# Mutating a nanobody against UPF0102 protein A2Z12_06245

The target was UPF0102 protein A2Z12_06245 from an unclassified Actinomycetota bacterium, or possibly one domain of it. The site combined several strands with a helix end and neighbouring loops, offering both hydrophobic side chains and exposed backbone.

Target sequence: MQASRRHLGAVGESVALGFLSRRGARLVARNLACPCGEIDLLVSVDGLLVAVEVKTRVGGDPADQFTVAKQRAMREAAASLHPRPDRVDLVTVRFDRSGATMRWIRSVL

Starting nanobody (VHH), 122 residues: QVQLQESGGGLVQPGGSLTLSCAASGYTFSDYSMGWFRQAPGKENEGVAAITRSGVITTYADSVKGRFTISRDNAKDTVYLRMNSLKPEDTAIYYCASKRRDFTLRREMDYWGQGTQVTVSS

In silico complex, binder last:
């Protein structure tokens, strides 16, 4: 079960990166572990450096997983980078029988 | 065989400067993020600075921000830590470490160097 969740998360991040890339994003770094947290994706898009949290779920709304505690950890992690990201976004990946549905929610922090 | 070899440590007075170097061999250096870690006597190993594979993004521990600078030269397979305004509490064995793809300041690194001693004392 835990292995399936890690595999799902990794697949979701790759899908999210593809989605963002088609919208003009260029990958800068992936899975950055910082002293106070982790950043799933760091991309350059529209002249901005953007930290992206990816939440993946089968069936349910992935946005429910972006808790207040996770938001605080993400804010602190982003602030630790040089250069500092211009904003933090959320990408949700919902898998169902027909494939993946992605939503890009800008400036969630 | 993968080897990470630190150099440049030594004895320095408070307020002084040192630059540590870490030469890498045995793997494709540009595929790895790099970090500097330190361990003082009786304390846990702590992350000091990290740099992404391309060198675009760096991260620093709060205790060293503004004083230390991490950099890398992928043509020379070398990562550096320039340490300015050194304090006695910076005294430690400093280790370079590498992680494939993305970097981390946690002790989950793929490879570790042997360490170099830095002593800040008057």
């Amino acid at each position: 079960m835990q292995a399936s969740r890690r595999h799902l998360g990794a697949v979701g991040e790759s899908v999210a990166l593809g989605f963002l890339s088609r919208r003009g994003a260029r990958l800068v770094a992936r899975n950055l572990a910082c002293p106070c947290g982790e950043i799933d994706l760091l991309v350059s898009v529209d002249g901005l450096l953007v930290a992206v949290e990816v939440k993946t779920r089968v069936g349910g709304d992935p946005a429910d997983q972006f808790t207040v505690a996770k938001q605080r950890a993400m804010r602190e992690a982003a602030a630790s980078l040089h250069p500092r990201p211009d904003r933090v976004d959320l990408v949700t990946v919902r898998f169902d029988r027909s494939g993946a549905t992605m939503r890009w929610i800008r400036s969630v922090l | 065989q993968v080897q990470l070899q630190e150099s440049g440590g030594g004895l320095v007075q408070p307020g002084g400067s040192l630059t540590l170097s870490c030469a890498a061999s045995g793997y494709t250096f540009s595929d790895y993020s790099m970090g500097w870690f330190r361990q003082a006597p009786g304390k846990e190993n702590e992350g000091v600075a990290a740099i992404t594979r391309s060198g675009v993004i760096t991260t620093y521990a709060d205790s060293v921000k503004g004083r230390f600078t991490i950099s890398r030269d992928n043509a020379k397979d070398t990562v550096y830590l320039r340490m300015n305004s050194l304090k006695p509490e910076d005294t430690a064995i400093y280790y370079c470490a590498s992680k494939r793809r993305d970097f981390t300041l946690r002790r989950e690194m793929d490879y570790w160097g042997q360490g170099t001693q830095v002593t800040v004392s008057s």

All structures and outcomes here were predicted rather than measured, and real binding may differ. Numbering is sequential along each chain, not by an antibody scheme.

In the starting model, nanobody CDR2 set Ile57 among target Val28, Leu42, Leu81 and Pro83. In CDR3, Asp102, Phe103 and Leu105 met target Asn31, Leu32 and Pro35, respectively. Each variant was made from, and compared with, the best design so far, called the parent sequence.

## 1. Ile57Glu

Here is what Ile57Glu did to this binder: it lowered predicted affinity. Isoleucine had occupied the target's hydrophobic patch of Val28, Leu42, Leu81 and Pro83, and with glutamate the nanobody could not be placed reliably. Burying a carboxylate there was probably too costly.

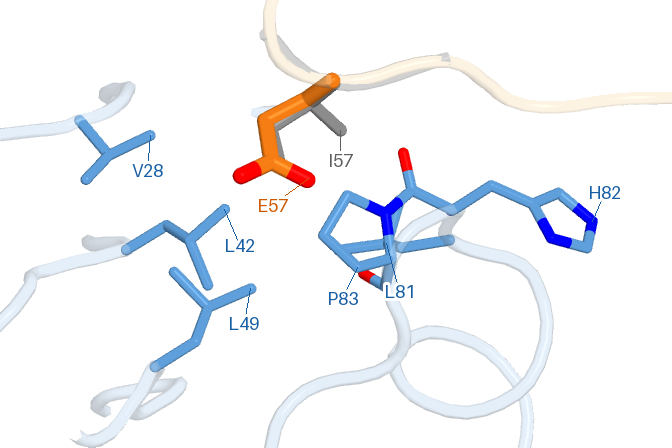
Ile57Glu laid onto the parent's pose, with the old side chain gray, the new one orange, and target residues including Val28, Leu42, Leu81 and Pro83 blue. Only one of the repeated predictions is pictured each time, with dashes for its possible hydrogen bonds; some don't hold up in repeat predictions, and the text doesn't count them.

## 2. Ile57Leu, Asp102Val, Phe103Asp

If I had to sum up the prediction for Ile57Leu, Asp102Val and Phe103Asp in a word, it would be worse. No dependable complex emerged. Putting a charge where phenylalanine had covered target Leu32 was a plausible cause, though the mutations could not be separated.

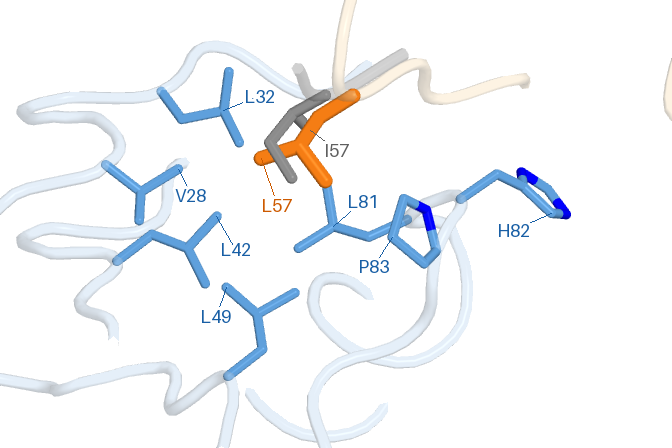
Ile57Leu among target Val28, Leu42, Leu81 and Pro83.

## 3. Phe103Leu

The calculations indicated that Phe103Leu favored complex formation, and it entered the parent sequence. Leucine preserved the contact with target Leu32 and the backbone hydrogen bond to target Ala33. Nearby, binder Arg101 gained packing and a hydrogen bond with target Asn31, while binder Asp102 reached target Ala29. The smaller side chain may have let this version of the loop settle closer.

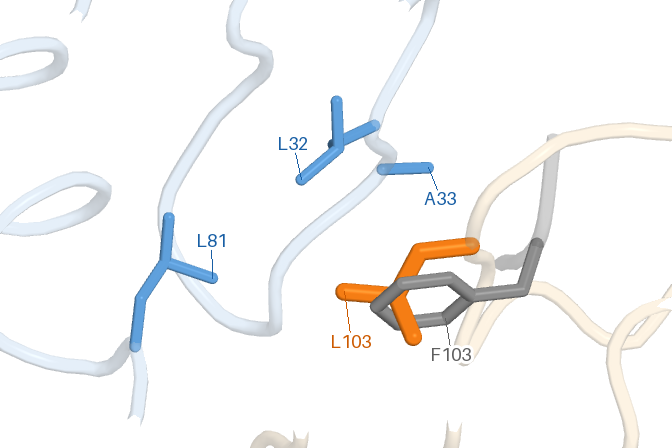
Phe103Leu beside target Leu32, Ala33 and Leu81.

## 4. Asp102Glu, Leu103Pro

The Asp102Glu and Leu103Pro variant was predicted to bind far less avidly than the parent sequence. Its position was uncertain, whereas the parent's Asp102 and Leu103 had hydrogen-bonded to the target backbone at Arg30 and Ala33. Proline lacks an amide hydrogen and restricts the chain, so it may have disrupted that pairing, and the longer glutamate may also have fitted poorly.

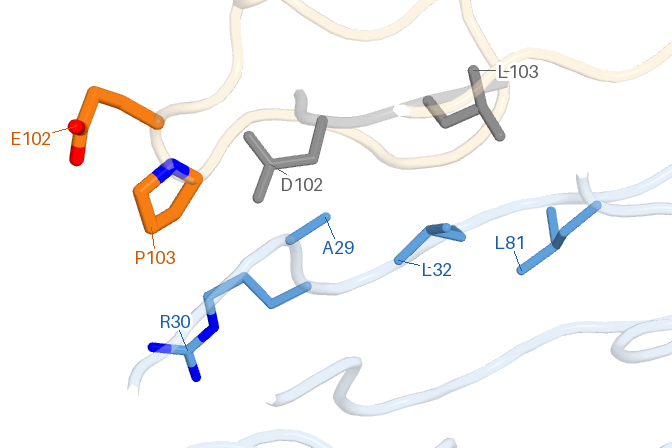
Leu103Pro and Asp102Glu laid onto the parent's pose, with target Ala29, Arg30, Leu32 and Leu81.

## 5. Thr59Ser, Leu103Gln, Leu105Ile

According to the model, Thr59Ser, Leu103Gln and Leu105Ile together likely diminished binding. Serine only grazed target Ser80, to which threonine had hydrogen-bonded. Binder positions 103 and 105 lost their hold on target Leu32, Ala33 and Pro35, and binder Tyr60, Arg101 and Asp102 also lost packing. A polar glutamine facing target Leu32 may have helped loosen CDR3.

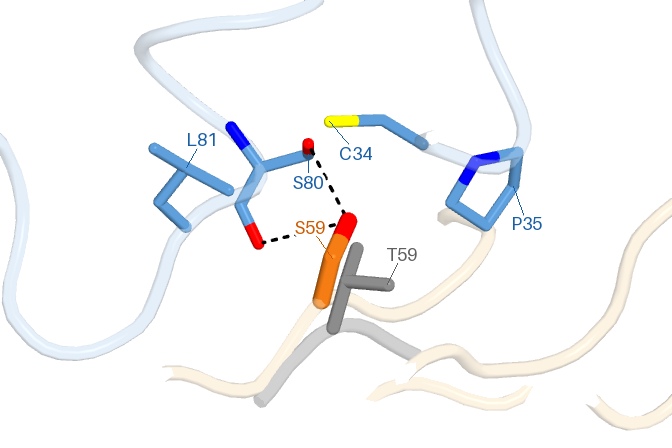
Thr59Ser near target Cys34, Pro35, Ser80 and Leu81.

## 6. Thr58Ser, Leu105Phe

With Thr58Ser and Leu105Phe, predicted binding improved, and both were carried forward. Serine maintained the main-chain hydrogen bond to target His82. Phenylalanine kept the backbone bond to target Ala33 and extended its packing from target Pro35 to Cys34. That broader coverage perhaps outweighed the packing lost by binder Tyr60 and Arg101, although neither mutation was tested alone.

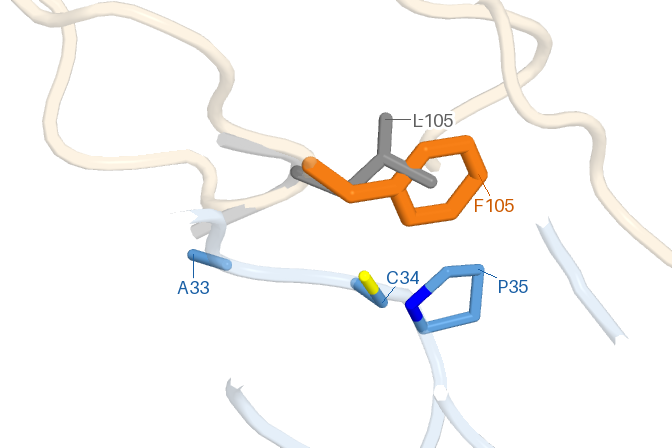
Leu105Phe with target Ala33, Cys34 and Pro35.

## 7. Thr52Leu, Ile57Phe

What Thr52Leu and Ile57Phe did was lower predicted affinity sharply. Threonine had only brushed target Ala29, while isoleucine had nestled against target Val28, Leu42 and Pro83. The variant had no trustworthy binding mode. An aromatic ring may have been too bulky at binder position 57, with the new leucine possibly adding to the crowding.

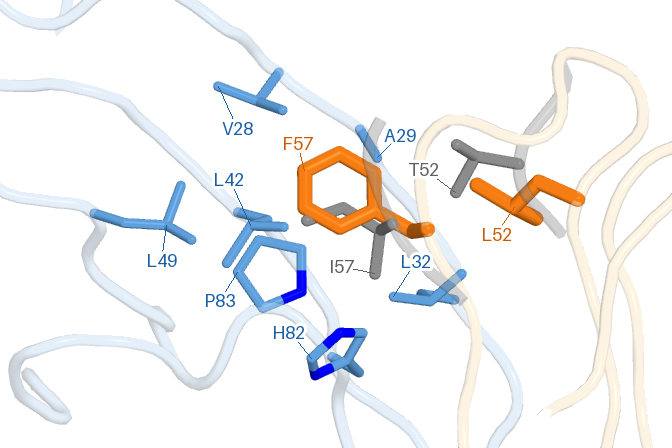
Ile57Phe and Thr52Leu near target Val28, Ala29, Leu42 and Pro83.

## 8. Arg101Gly, Leu103Phe

In short, the prediction for Arg101Gly with Leu103Phe was far worse. Phenylalanine still met target Leu32 but lost the backbone bond to target Ala33, although binder Tyr60 regained target His82. Neither residue at binder position 101 made a lasting contact, so any harm from glycine was presumably indirect, perhaps through a floppier loop.

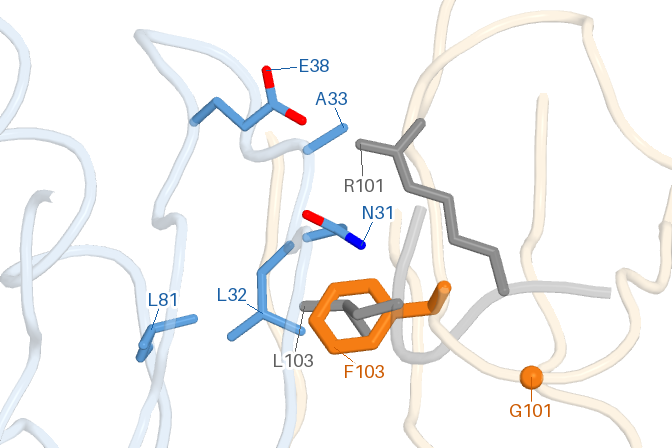
Leu103Phe and Arg101Gly with target Asn31, Leu32, Ala33 and Leu81.

## 9. Ile57Asn, Thr59Asn

The calculations indicated that Ile57Asn with Thr59Asn strongly disfavored complex formation. The model found no convincing arrangement. As with glutamate, a polar group at binder position 57 probably suited the hydrophobic patch poorly. The variant also gave up a threonine that had rested on target Pro35 and bonded to the backbone of target Ser80.

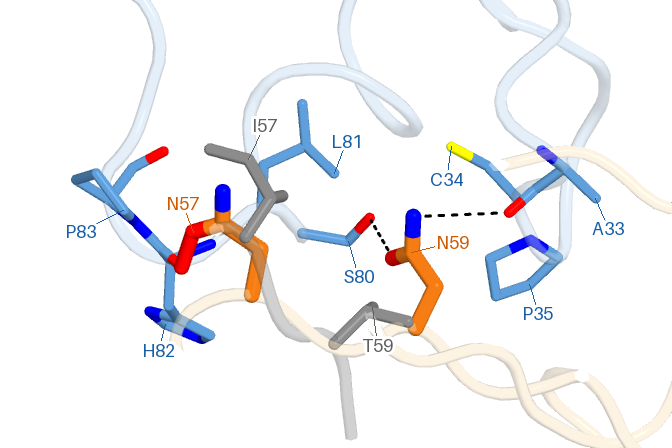
Thr59Asn and Ile57Asn near target Pro35, Ser80, Leu81 and Pro83.

## 10. Asp102Glu, Phe105Leu

The Asp102Glu and Phe105Leu variant was expected to bind much less avidly than the parent sequence. Leucine retained target Ala33 and Pro35 but not Cys34, and the acid merely shifted a glancing contact from target Arg30 to Asn31. Binder Thr59 left target Pro35, while binder Arg106 gained target Glu38. Thinner packing around target Cys34 and Pro35 may have contributed to the drop.

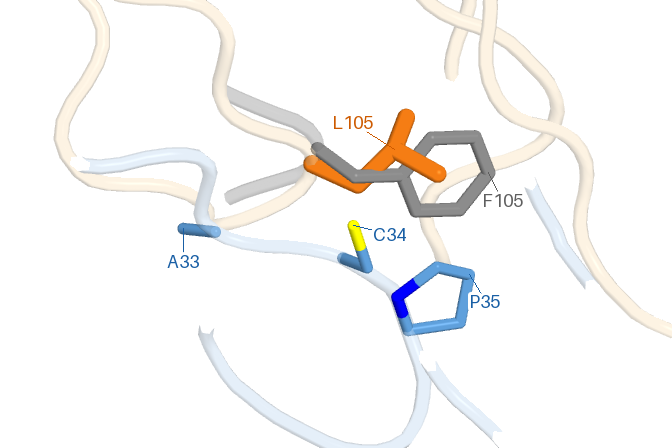
Phe105Leu beside target Ala33, Cys34 and Pro35.

## 11. Phe105Val, Arg106Val

By the model's account, Phe105Val with Arg106Val likely diminished binding greatly. The complex could not be modelled with confidence. Valine may have been too short to cover target Cys34 and Pro35 as phenylalanine had. The arginine had only skimmed target Ala33 and Glu38, but its removal could also have mattered.

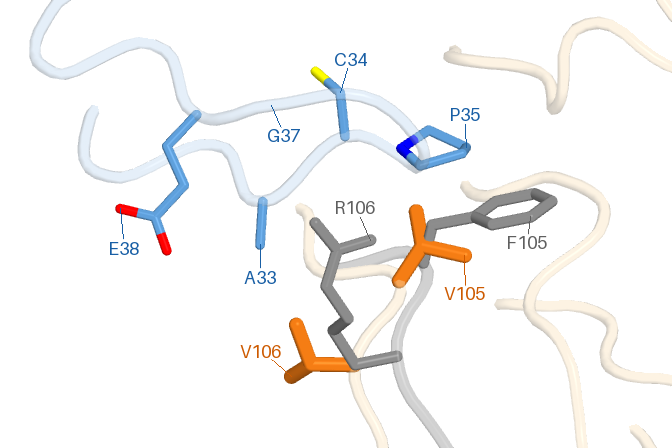
Phe105Val and Arg106Val with target Ala33, Cys34, Pro35 and Glu38.

## 12. Ile57Leu, Ser58Val, Asp102Asn

With Ile57Leu, Ser58Val and Asp102Asn, predicted binding deteriorated severely. Leucine held target Leu42 and Pro83 but lost Val28, hinting that isoleucine's branching mattered. Valine kept the backbone bond to target His82 and, like binder Tyr60, added packing there, while asparagine stayed peripheral. These modest contact changes did not explain so large a loss.

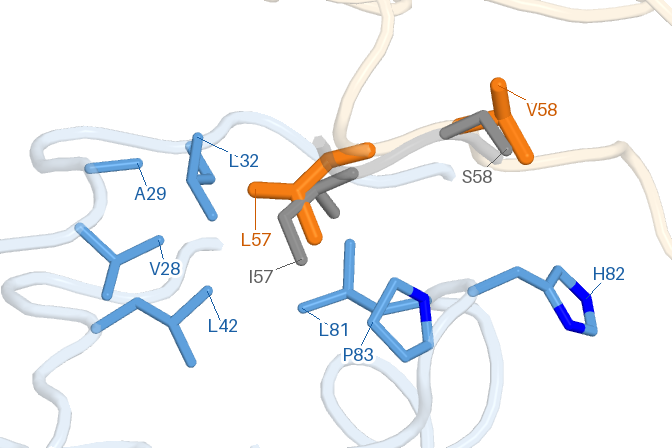
Ile57Leu and Ser58Val among target Val28, Leu42, His82 and Pro83.

## 13. Thr52Asn, Val56Phe, Lys99Ser

Here is what Thr52Asn, Val56Phe and Lys99Ser did: they raised predicted affinity, and all joined the parent sequence. Valine had scarcely reached target His82 and Pro83, whereas phenylalanine lay against target Val28, Leu49 and Pro83. Binder Tyr60 also recovered target His82. Since binder Asn52 made only a faint contact and Ser99 no steady one, wider hydrophobic coverage was the likeliest explanation, though it was not isolated.

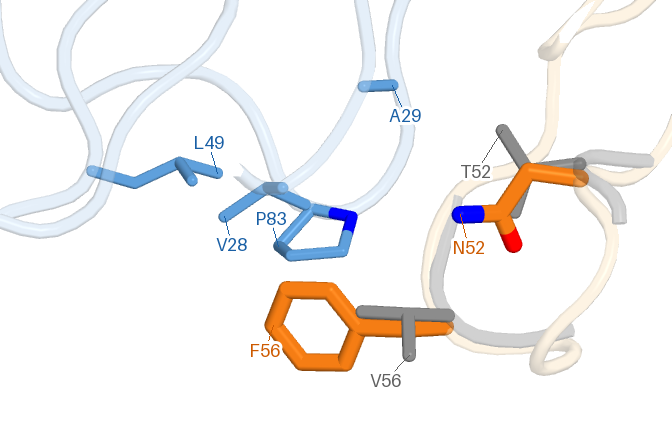
Val56Phe and Thr52Asn with target Val28, Ala29, Leu49 and Pro83.

## 14. Asp102Tyr, Leu103Phe

If I had to sum up Asp102Tyr with Leu103Phe, the computed result was much worse. Phenylalanine reproduced leucine's contacts, but tyrosine leaned on target Asn31, giving up aspartate's packing with target Ala29 and Arg30 and its hydrogen bond to the latter's backbone. Binder Thr59 and Arg106 lost packing too, although binder Asn52 gained a bond to the backbone of target Val28. Losing the aspartate seemed the more probable cause.

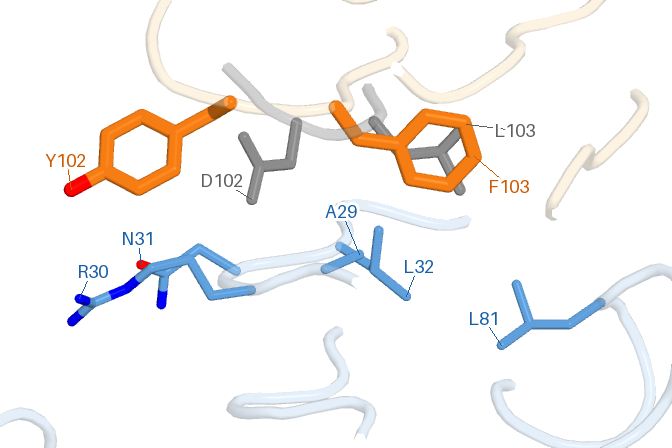
Leu103Phe and Asp102Tyr near target Ala29, Arg30, Asn31 and Leu32.

## 15. Leu103Ile, Thr104Asp, Phe105Asn

The calculations indicated that Leu103Ile, Thr104Asp and Phe105Asn heavily disfavored the complex. The contacts did not show why: those with target Leu32, Ala33 and Pro35 persisted, and binder Ser58, Tyr60 and Lys65 even gained hydrogen bonds to the target backbone. Stripping water from the new polar side chains beside a nonpolar surface was one possible cost.

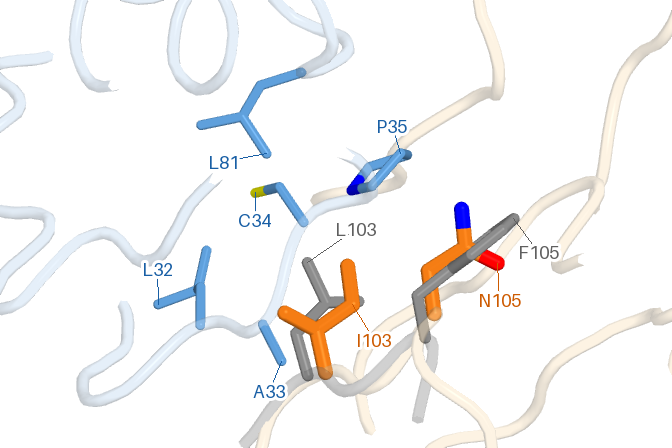
Leu103Ile and Phe105Asn with target Leu32, Ala33, Cys34 and Pro35.

## 16. Leu103Phe, Phe105Ile

The Leu103Phe and Phe105Ile variant was predicted to bind more avidly, and became the parent sequence. Both positions kept their backbone bonds to target Ala33. Phenylalanine now reached target Leu81 as well as Leu32, and isoleucine covered target Cys34 and Pro35, where the outgoing ring had by then covered only Pro35. Both residues had appeared in losing variants, and leucine had once beaten phenylalanine at binder position 103, so their value probably depended on the surrounding sequence.

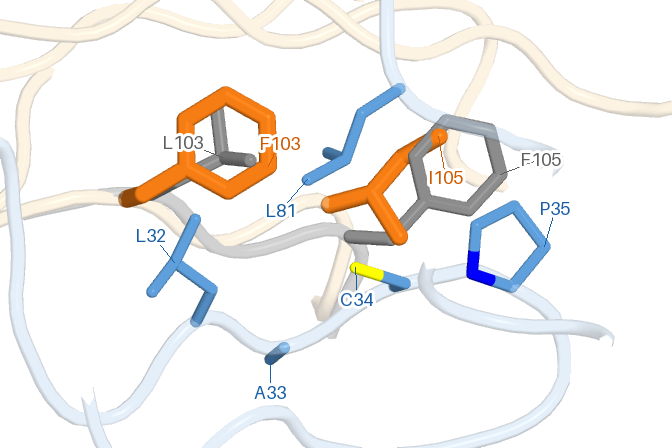
Leu103Phe and Phe105Ile with target Leu32, Cys34, Pro35 and Leu81.

## 17. Thr59Ser, Asp102Tyr, Arg106His

From what the model said, Thr59Ser, Asp102Tyr and Arg106His likely weakened binding a great deal. Histidine kept arginine's contacts and added packing with target Cys34 and Pro35. However, serine lost the hydrogen bonds to target Ser80, and tyrosine the one to target Arg30, echoing earlier variants. Binder Phe56 and Phe103 slipped from target Leu49 and Leu81, and binder Ile105 lost its bond to target Ala33, suggesting a general loosening.

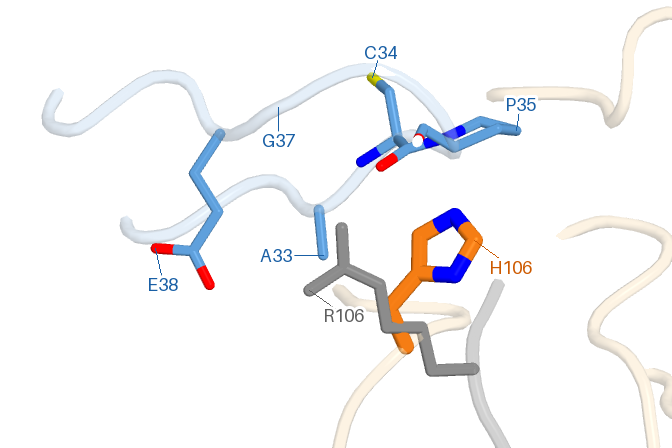
Arg106His beside target Ala33, Cys34, Pro35 and Glu38.

## The resulting design and the target's preferences

The best design was variant 16, predicted to bind far better than the start and with a confidently modelled interface. It carried Thr52Asn, Val56Phe, Thr58Ser, Lys99Ser and Leu105Ile, with position 103 returned to phenylalanine.

Final sequence: QVQLQESGGGLVQPGGSLTLSCAASGYTFSDYSMGWFRQAPGKENEGVAAINRSGFISTYADSVKGRFTISRDNAKDTVYLRMNSLKPEDTAIYYCASSRRDFTIRREMDYWGQGTQVTVSS

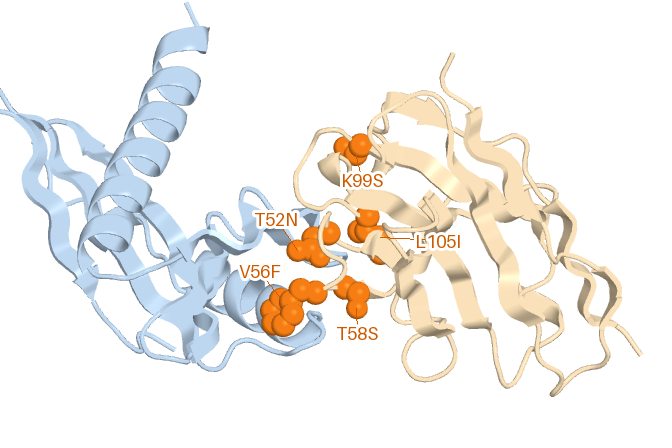
The whole final complex, with the target pale blue, the binder pale orange, and side chains that differ from the start as orange spheres.

In CDR2, the predictions favored hydrophobic cover for target Val28, Leu42, Leu49, Leu81 and Pro83, supplied by an aromatic ring at binder position 56 and isoleucine at 57. Every variant replacing that isoleucine fared worse, although only glutamate was tested alone. Binder position 58 paired with target His82 through its backbone, so a small serine sufficed, while binder Thr59 held target Ser80 in a way serine did not.

In CDR3, they favored hydrophobic residues at 103 and 105, with backbones bonded to target Ala33 and side chains covering target Leu32, Cys34 and Pro35. Leucine with phenylalanine did well, and phenylalanine with isoleucine did better, so these positions are best considered together. Flanking them, binder Asp102 and Arg106 bonded to the target backbone at Arg30 and Cys34, and no variant replacing either improved, though each carried other mutations.

The predictions argued against polar or charged residues at binder positions 57, 103 and 105, and against proline or glycine where they were tried in CDR3. They favored extending the hydrophobic contact while preserving the existing hydrogen bonds, since extra contacts at the edges did not rescue variants that disturbed this core.